# Fitting a helical minibinder to a Sulfolobus DUF4143 protein

A binder that covers a protein surface must shield its nonpolar patches from water without stranding the polar groups around them. The site considered here, on a DUF4143 domain-containing protein from an unclassified Sulfolobus, poses both problems: its helices present leucines and phenylalanines among charged residues, while its loops offer tyrosines, an asparagine and an aspartate.

Target sequence: MRDIQSKWKRFILFFLNNFSFSVKALDVSPKKVYVTDNGFTKIFGKISRGILLETLVAQFLYKLALRERFQLFYWHENEEVDFILVKDNVVQPIQVAYEINNEETLEREIKGIKLFLNKLNSDQYRDKFIIETPQIIVYRGEEKKIENMKIITAKKFFLESLHETR

The starting design was a 65-residue minibinder that met this surface with its second and third helices.

Starting sequence: MDLKERLKKAVEEDDEEEFAEVLSEATAQLFEYAKKAVKSNSKEDIKKFDEILDLIIQSMIAWAQ

Structure prediction before any mutation:
């Protein structure tokens, strides 16, 4: 009884719904799908290193969400944010990029976060949510703050996220 | 068995099944080392976590070539 309760391998896939700013809106967007265990990737063949890093982060956030009792979404309209973490009225956008090695790449990676934040800051929603600092998770690159966002390595992100638990 | 040597060999031989199997084991070790490192807050445990994270990511890069 004790040992078998920790096994997550019973669920091969997990799904994220698109985040909705309105509780009244029905969101019929496609779900985003991830594998729970990277051993299952042999079914899909070779996948890009960007998708593998995103999947690793998704698996971590999925486990963390169960432990810390927050909800996990993606967000997509004209642009995309890989993950939206929600607990009560606190919202945190998270992007994943393999690396950010020039200004053009940086602008592409933050464009989705900027659009998401602009909608949160609209008159309709401005006072309804508390925004935690958005994070852009990278494998390689300098950690820094830019435009009220934090670029952080995956190594540091995983450790800091677990440390923030009680 | 050395996860690093198994991953390197799987990439060199284009052995998809072995790569997936070892990557699954490395990923499981990653999350366990992360939990241990936070609990202990020791430099040794943090280094072990850092090493296996790098192994996973570098192996994915090599696989994607």
């Amino acid at each position: 009884m004790r040992d078998i309760q920790s096994k997550w391998k019973r669920f091969i896939l997990f799904f994220l719904n698109n985040f909705s700013f309105s509780v009244k809106a029905l969101d019929v967007s496609p779900k985003k799908v991830y594998v729970t265990d990277n051993g299952f990737t042999k079914i899909f063949g070779k996948i890009s290193r960007g998708i593998l890093l995103e999947t690793l982060v998704a698996q971590f956030l999925y486990k963390l969400a169960l432990r810390e009792r927050f909800q996990l979404f993606y967000w997509h309209e004209n642009e995309e944010v890989d993950f939206i973490l929600v607990k009560d009225n606190v919202v945190q956008p998270i992007q994943v990029a393999y690396e950010i090695n020039n200004e053009e790449t940086l602008e592409r990676e933050i464009k989705g976060i900027k659009l998401f934040l602009n909608k949160l800051n609209s008159d309709q929603y401005r006072d309804k949510f508390i925004i935690e600092t958005p994070q852009i998770i990278v494998y390689r690159g300098e950690e820094k703050k830019i435009e009220n966002m934090k670029i952080i390595t995956a190594k540091k992100f995983f450790l800091e996220s677990l440390h923030e638990t009680r | 068995m050395d996860l690093k040597e198994r991953l390197k060999k799987a990439v060199e031989e284009d052995d998809e099944e072995e790569f997936a199997e070892v990557l699954s084991e490395a990923t499981a070790q990653l999350f366990e080392y992360a939990k241990k490192a936070v609990k202990s807050n020791s430099k040794e445990d943090i280094k072990k976590f850092d090493e296996i994270l790098d192994l996973i990511i570098q192996s994915m890069i090599a696989w994607a070539q």

None of these binders was made or assayed, and all structures and binding effects are predictions. Each round mutated the best design so far and was judged against it.

## Along the second helix

Round 1 introduced A37->V in the binder's second helix, where alanine had only grazed target L159. The variant was predicted to bind more weakly, and its placement on the target was uncertain. A branched side chain may have been awkward here, since valine is both bulkier than alanine and less favorable in a helix.

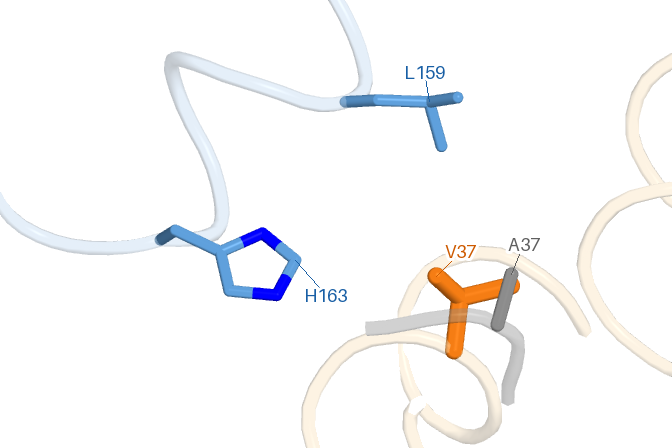
A37->V is shown near target L159 and H163, with the old side chain gray, the new one orange and target residues blue. Dashes in these pictures mark polar contacts in a single prediction; a bond that most other predictions lack is treated as absent in the text.

Binder A20 rested against G39 in a target loop, and round 2 tested A20->S. Predicted binding was essentially unchanged. The serine formed a hydrogen bond to target D37, but binder T27 and Q58 lost theirs to target N38 and Y139, and binder F31 left target Q59. Gain and losses may have cancelled, and alanine was retained.

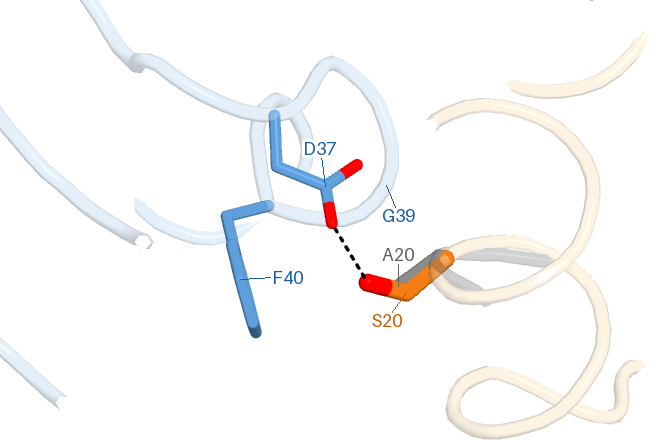
A20->S is shown with target D37, G39 and F40.

In round 3, E16->D shortened a binder side chain that brushed target T41 and K42. This made no appreciable difference to predicted binding and was not kept. The aspartate lay against K42, but it carried the same charge as glutamate and probably offered little that was new.

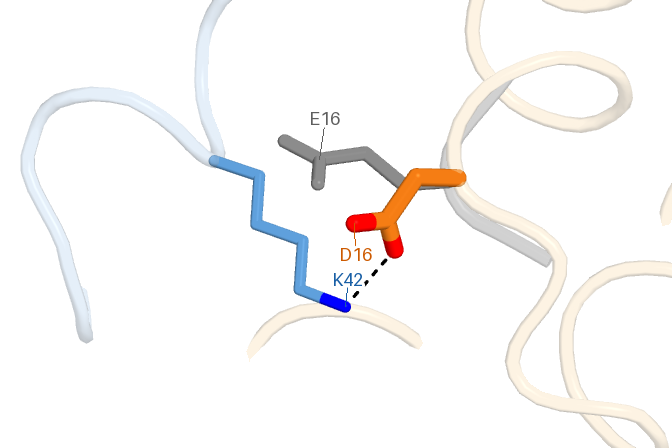
E16->D is shown beside target K42.

The ring of binder F31 lay across target Q59, F60 and K63 until round 4 removed it with F31->G. The mutation was predicted to destabilize the complex, and no reliable binding geometry emerged. Glycine presumably left that surface uncovered while also loosening the helix.

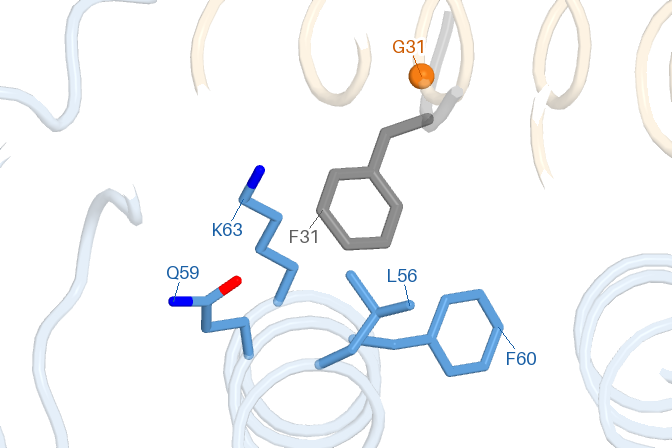
F31->G is overlaid on the earlier design's pose, near target Q59, F60 and K63.

Round 5 made V38->Y, replacing a binder valine nestled against target L159, L162 and H163. Weaker binding was predicted, with no dependable orientation for the binder. The tyrosine was probably too large for a space that suited valine.

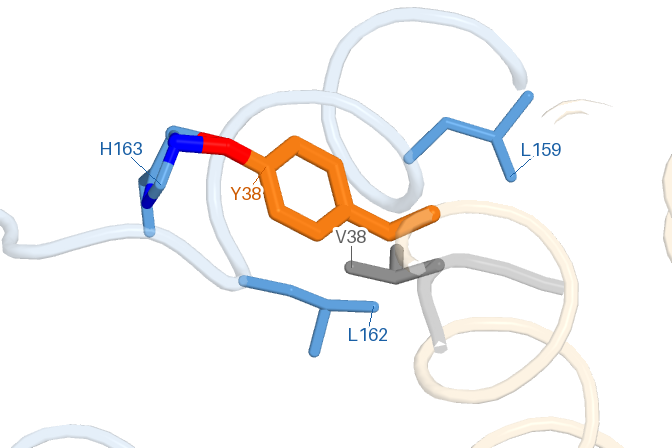
V38->Y is shown with target L159, L162 and H163.

Round 6 returned to the binder ring covering target Q59, F60 and K63, with F31->V. This variant was predicted to bind more weakly and could not be positioned with confidence. Since both valine and glycine fell short, the site appeared to need the reach of a large side chain.

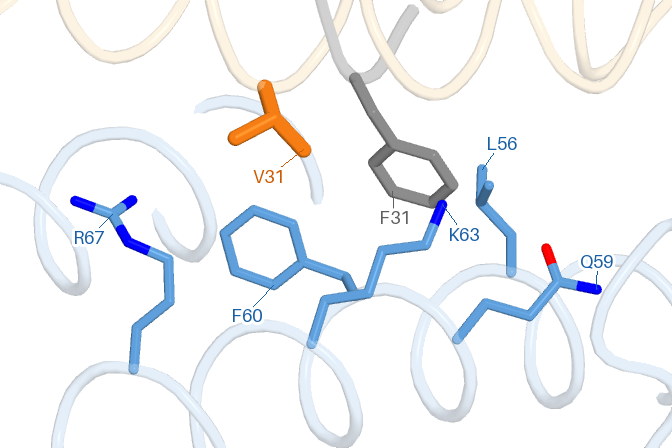
F31->V is shown near target Q59, F60 and K63.

## The third helix and the neighboring target loops

Round 7 combined I57->L and A64->N in the binder's third helix. The isoleucine had touched target Y139, while the alanine had no persistent partner. Together, the mutations were predicted to stabilize the complex, and both were carried forward. Leucine reached target L52, L53 and Y98 as well as Y139; asparagine skimmed target T41, G45, K46, I47 and L52; and binder D54 gained a salt bridge to target R140. Fuller nonpolar packing was a plausible cause, although neither mutation was tested alone.

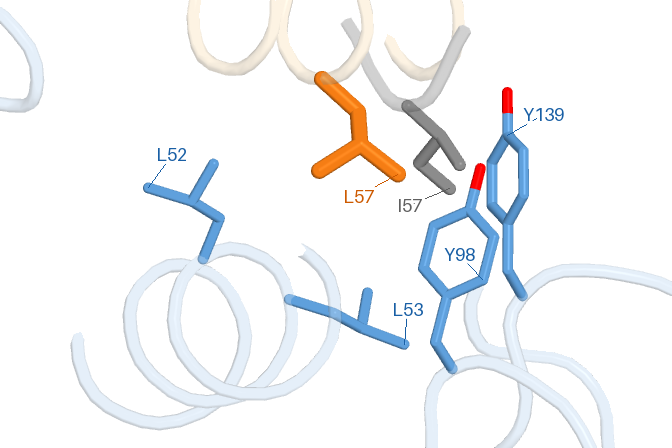
I57->L is shown among target L52, L53, Y98 and Y139.

Binder L53 sat against target A154, K155 and F158, and round 8 substituted L53->D. The variant was predicted to bind far more weakly, leaving its pose unresolved. Despite the nearby lysine, a short carboxylate was probably costly to strip of water in such nonpolar surroundings.

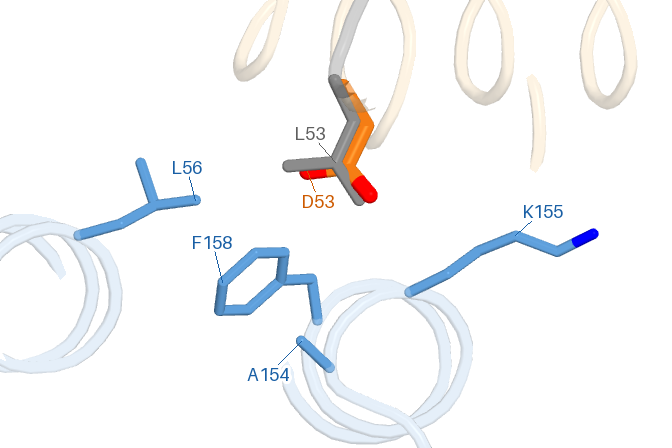
L53->D is shown near target A154, K155 and F158.

In round 9, L23->N altered a second-helix leucine that leaned on target N38. Much tighter binding was predicted, and this became the best design so far. The asparagine stayed against N38 and added a hydrogen bond to it, suggesting that this polar loop residue was better matched by an amide. Contacts also shifted elsewhere: binder N64 settled onto target L52, while binder A20 and S24 lost their contacts with target G39 and D37.

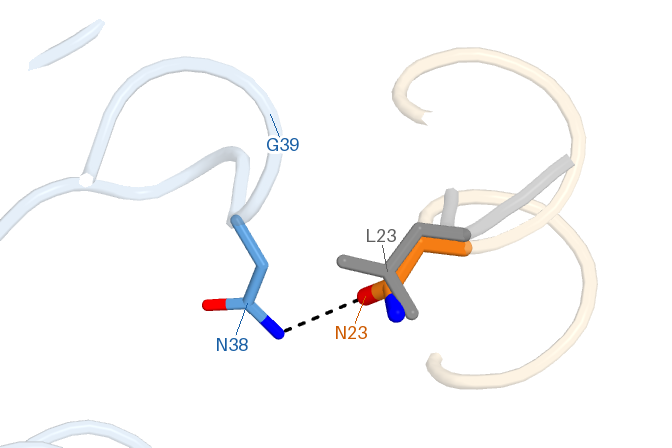
L23->N is shown beside target N38 and G39.

Round 10 tested W63->T near the end of the third helix, where tryptophan lay along target K42 and a backbone hydrogen bond joined the two. The mutation was predicted to destabilize the complex severely. Threonine scarcely reached K42, and the salt bridge from binder D14 to that lysine disappeared. Binder N23 and N64 lost hydrogen bonds to target N38 and T41, although N64 found the backbone of target I47. The large ring may have supported this whole polar network.

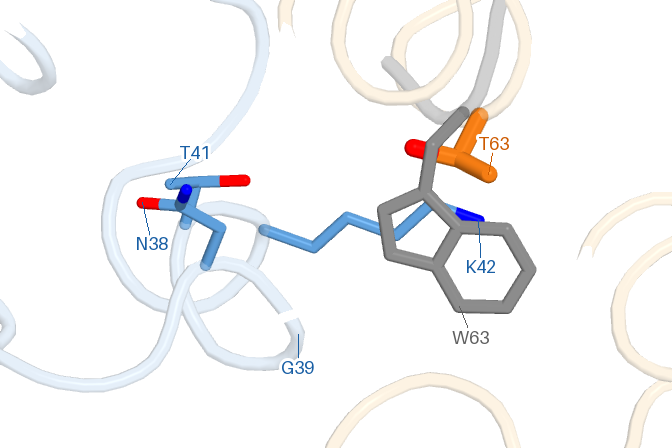
W63->T is shown with target N38, G39, T41 and K42.

## The middle of the third helix

Round 11 paired I56->W with I61->F, replacing binder isoleucines that contacted target L56 and target R49 and Y98, respectively. The pair was predicted to bind much more weakly, and no trustworthy complex was obtained. Crowding was a likely cause, but it could not be assigned to either ring.

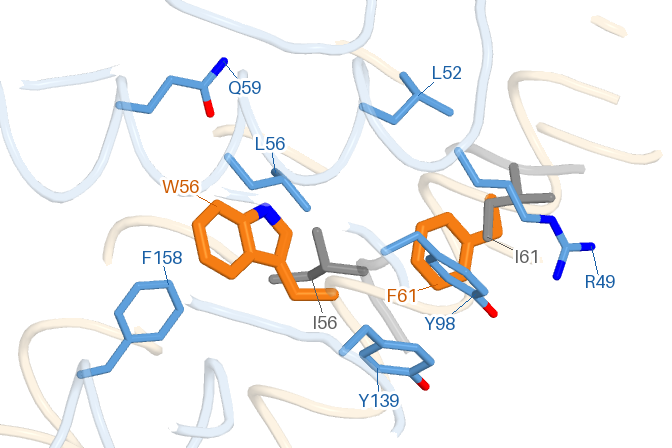
I56->W and I61->F are shown near target R49, L52, L56 and Y98.

Binder L57, in contact with target L52, L53 and Y139, underwent L57->N in round 12. Predicted binding weakened sharply. The asparagine formed hydrogen bonds to target Y98 and Y139 but gave up the leucines; binder Q58 also lost its hydrogen bond to Y139, and binder I61 parted from Y98. The new polar bonds apparently could not repay the lost hydrophobic contact.

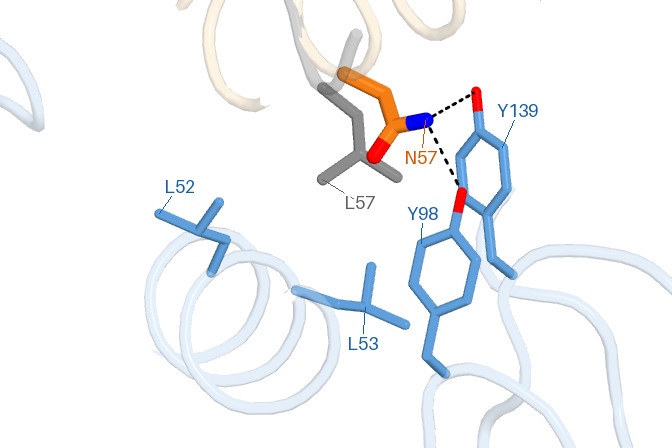
L57->N is shown among target L52, L53, Y98 and Y139.

Round 13 applied L53->F to the binder leucine facing target A154, K155 and F158. The mutation was predicted to stabilize the complex and was adopted. Phenylalanine kept those partners and extended to target L53, L56 and Y139. Binder D54 gained a salt bridge to K155 as binder D50 drew away from it. Considered alongside the aspartate variant, this suggested a nonpolar pocket that leucine had only partly filled.

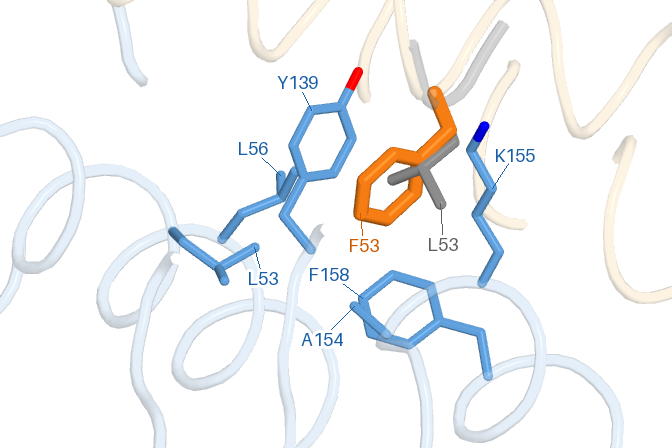
L53->F in the binder is shown with target L53, L56, Y139, A154, K155 and F158.

## Around the rim

By round 14, binder E16 had no lasting contact with the target, and E16->A trimmed it back. The variant was predicted to bind about as tightly and was set aside. Alanine made no lasting contact either, consistent with a peripheral position.

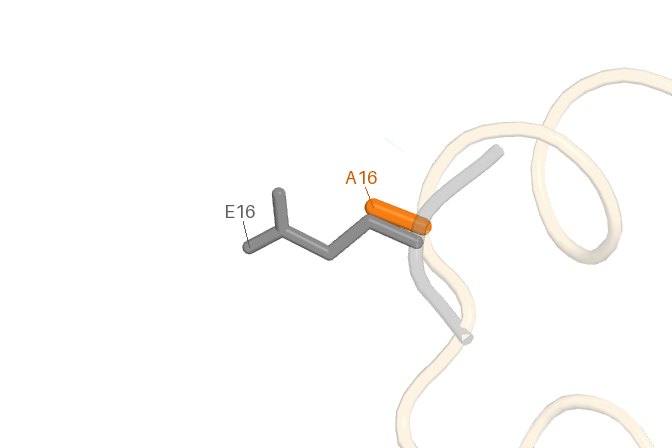
E16->A is shown, with no target residue close enough to be drawn.

Round 15 introduced S24->L at a binder serine whose hydrogen bond to target D37, absent in round 9, was present in this comparison. The variant was predicted to bind more tightly and became the best design so far. Leucine only brushed target K9 and D37, so the contacts did not explain the gain. Its stronger preference for helices may have contributed.

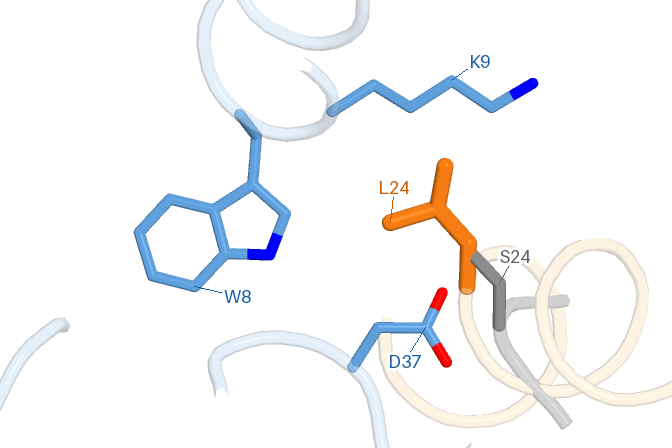
S24->L is shown near target W8, K9 and D37.

Binder I61 lay against target R49, L52 and Y98 when round 16 tried I61->W. The model predicted a less stable complex. Tryptophan kept these partners and added target Y139, but binder L57 lost its contact with L52. The extra bulk may have disturbed its neighbor's fit.

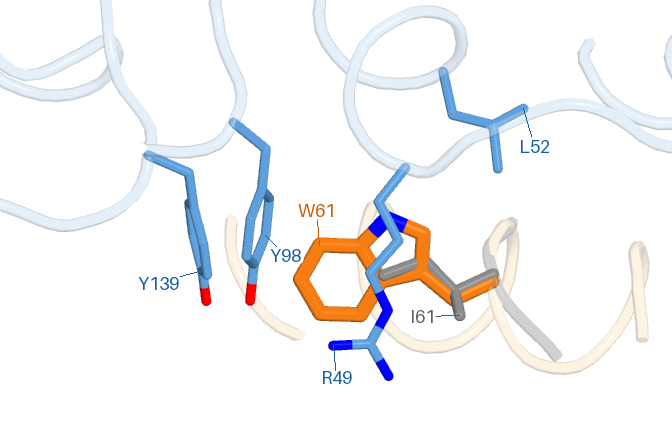
I61->W is shown with target R49, L52, Y98 and Y139.

Round 17 combined E17->A, at a binder position with no regular partner, and D50->S, where the binder's aspartate lightly touched target K155. Predicted binding held about level, and neither was kept. Alanine remained out of contact, while serine lay against K155 and formed a hydrogen bond with it. An exposed bond of this kind may have gained little over bonding to water.

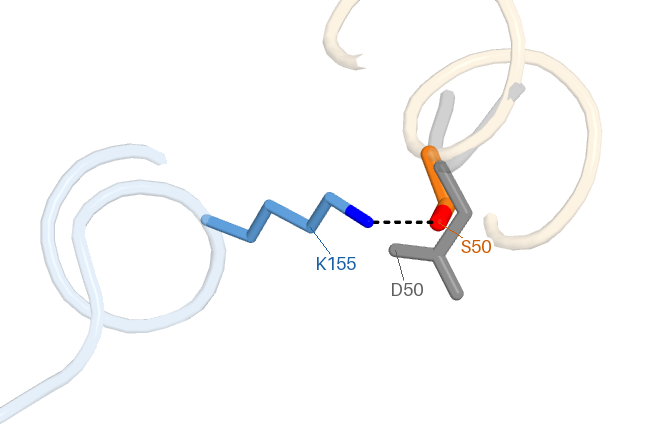
D50->S is shown beside target K155.

## What the site favors

The best design overall came from round 15. It carried L23->N, S24->L, L53->F, I57->L and A64->N, and was predicted to bind far more tightly than the starting design, with a confidently modelled interface.

Final sequence: MDLKERLKKAVEEDDEEEFAEVNLEATAQLFEYAKKAVKSNSKEDIKKFDEIFDLILQSMIAWNQ

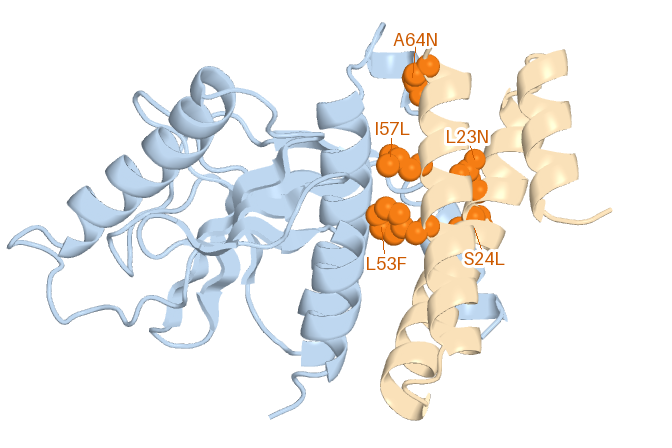
The final complex is shown with the target pale blue, the binder pale orange and the side chains that differ from the start as orange spheres.

The predictions favored a closely fitted hydrophobic center. Binder position 53 preferred an aromatic ring reaching from target L53 and L56 to F158, and position 57 suited leucine against target L52, L53 and Y139. Binder F49, I56 and M60 completed this surface, though none was varied alone. Large rings were also favored at binder 31, against target F60 and K63, and at binder 63, along target K42. Smaller side chains fared better elsewhere: alanine at binder 37, valine at 38 and isoleucine at 61.

At the edge, the predictions favored asparagine at binder 23 beside target N38, although its hydrogen bond did not persist in the final model, and leucine at binder 24. Salt bridges from binder D14 and D54 to target K42 and K155 bordered the interface, while the mutations tried at binder 16, 17, 20 and 50 mattered little. The changes to avoid, according to these predictions, were placing polar groups at binder 53 or 57, shrinking the rings at 31 or 63, and adding bulk at 37, 38 or 61.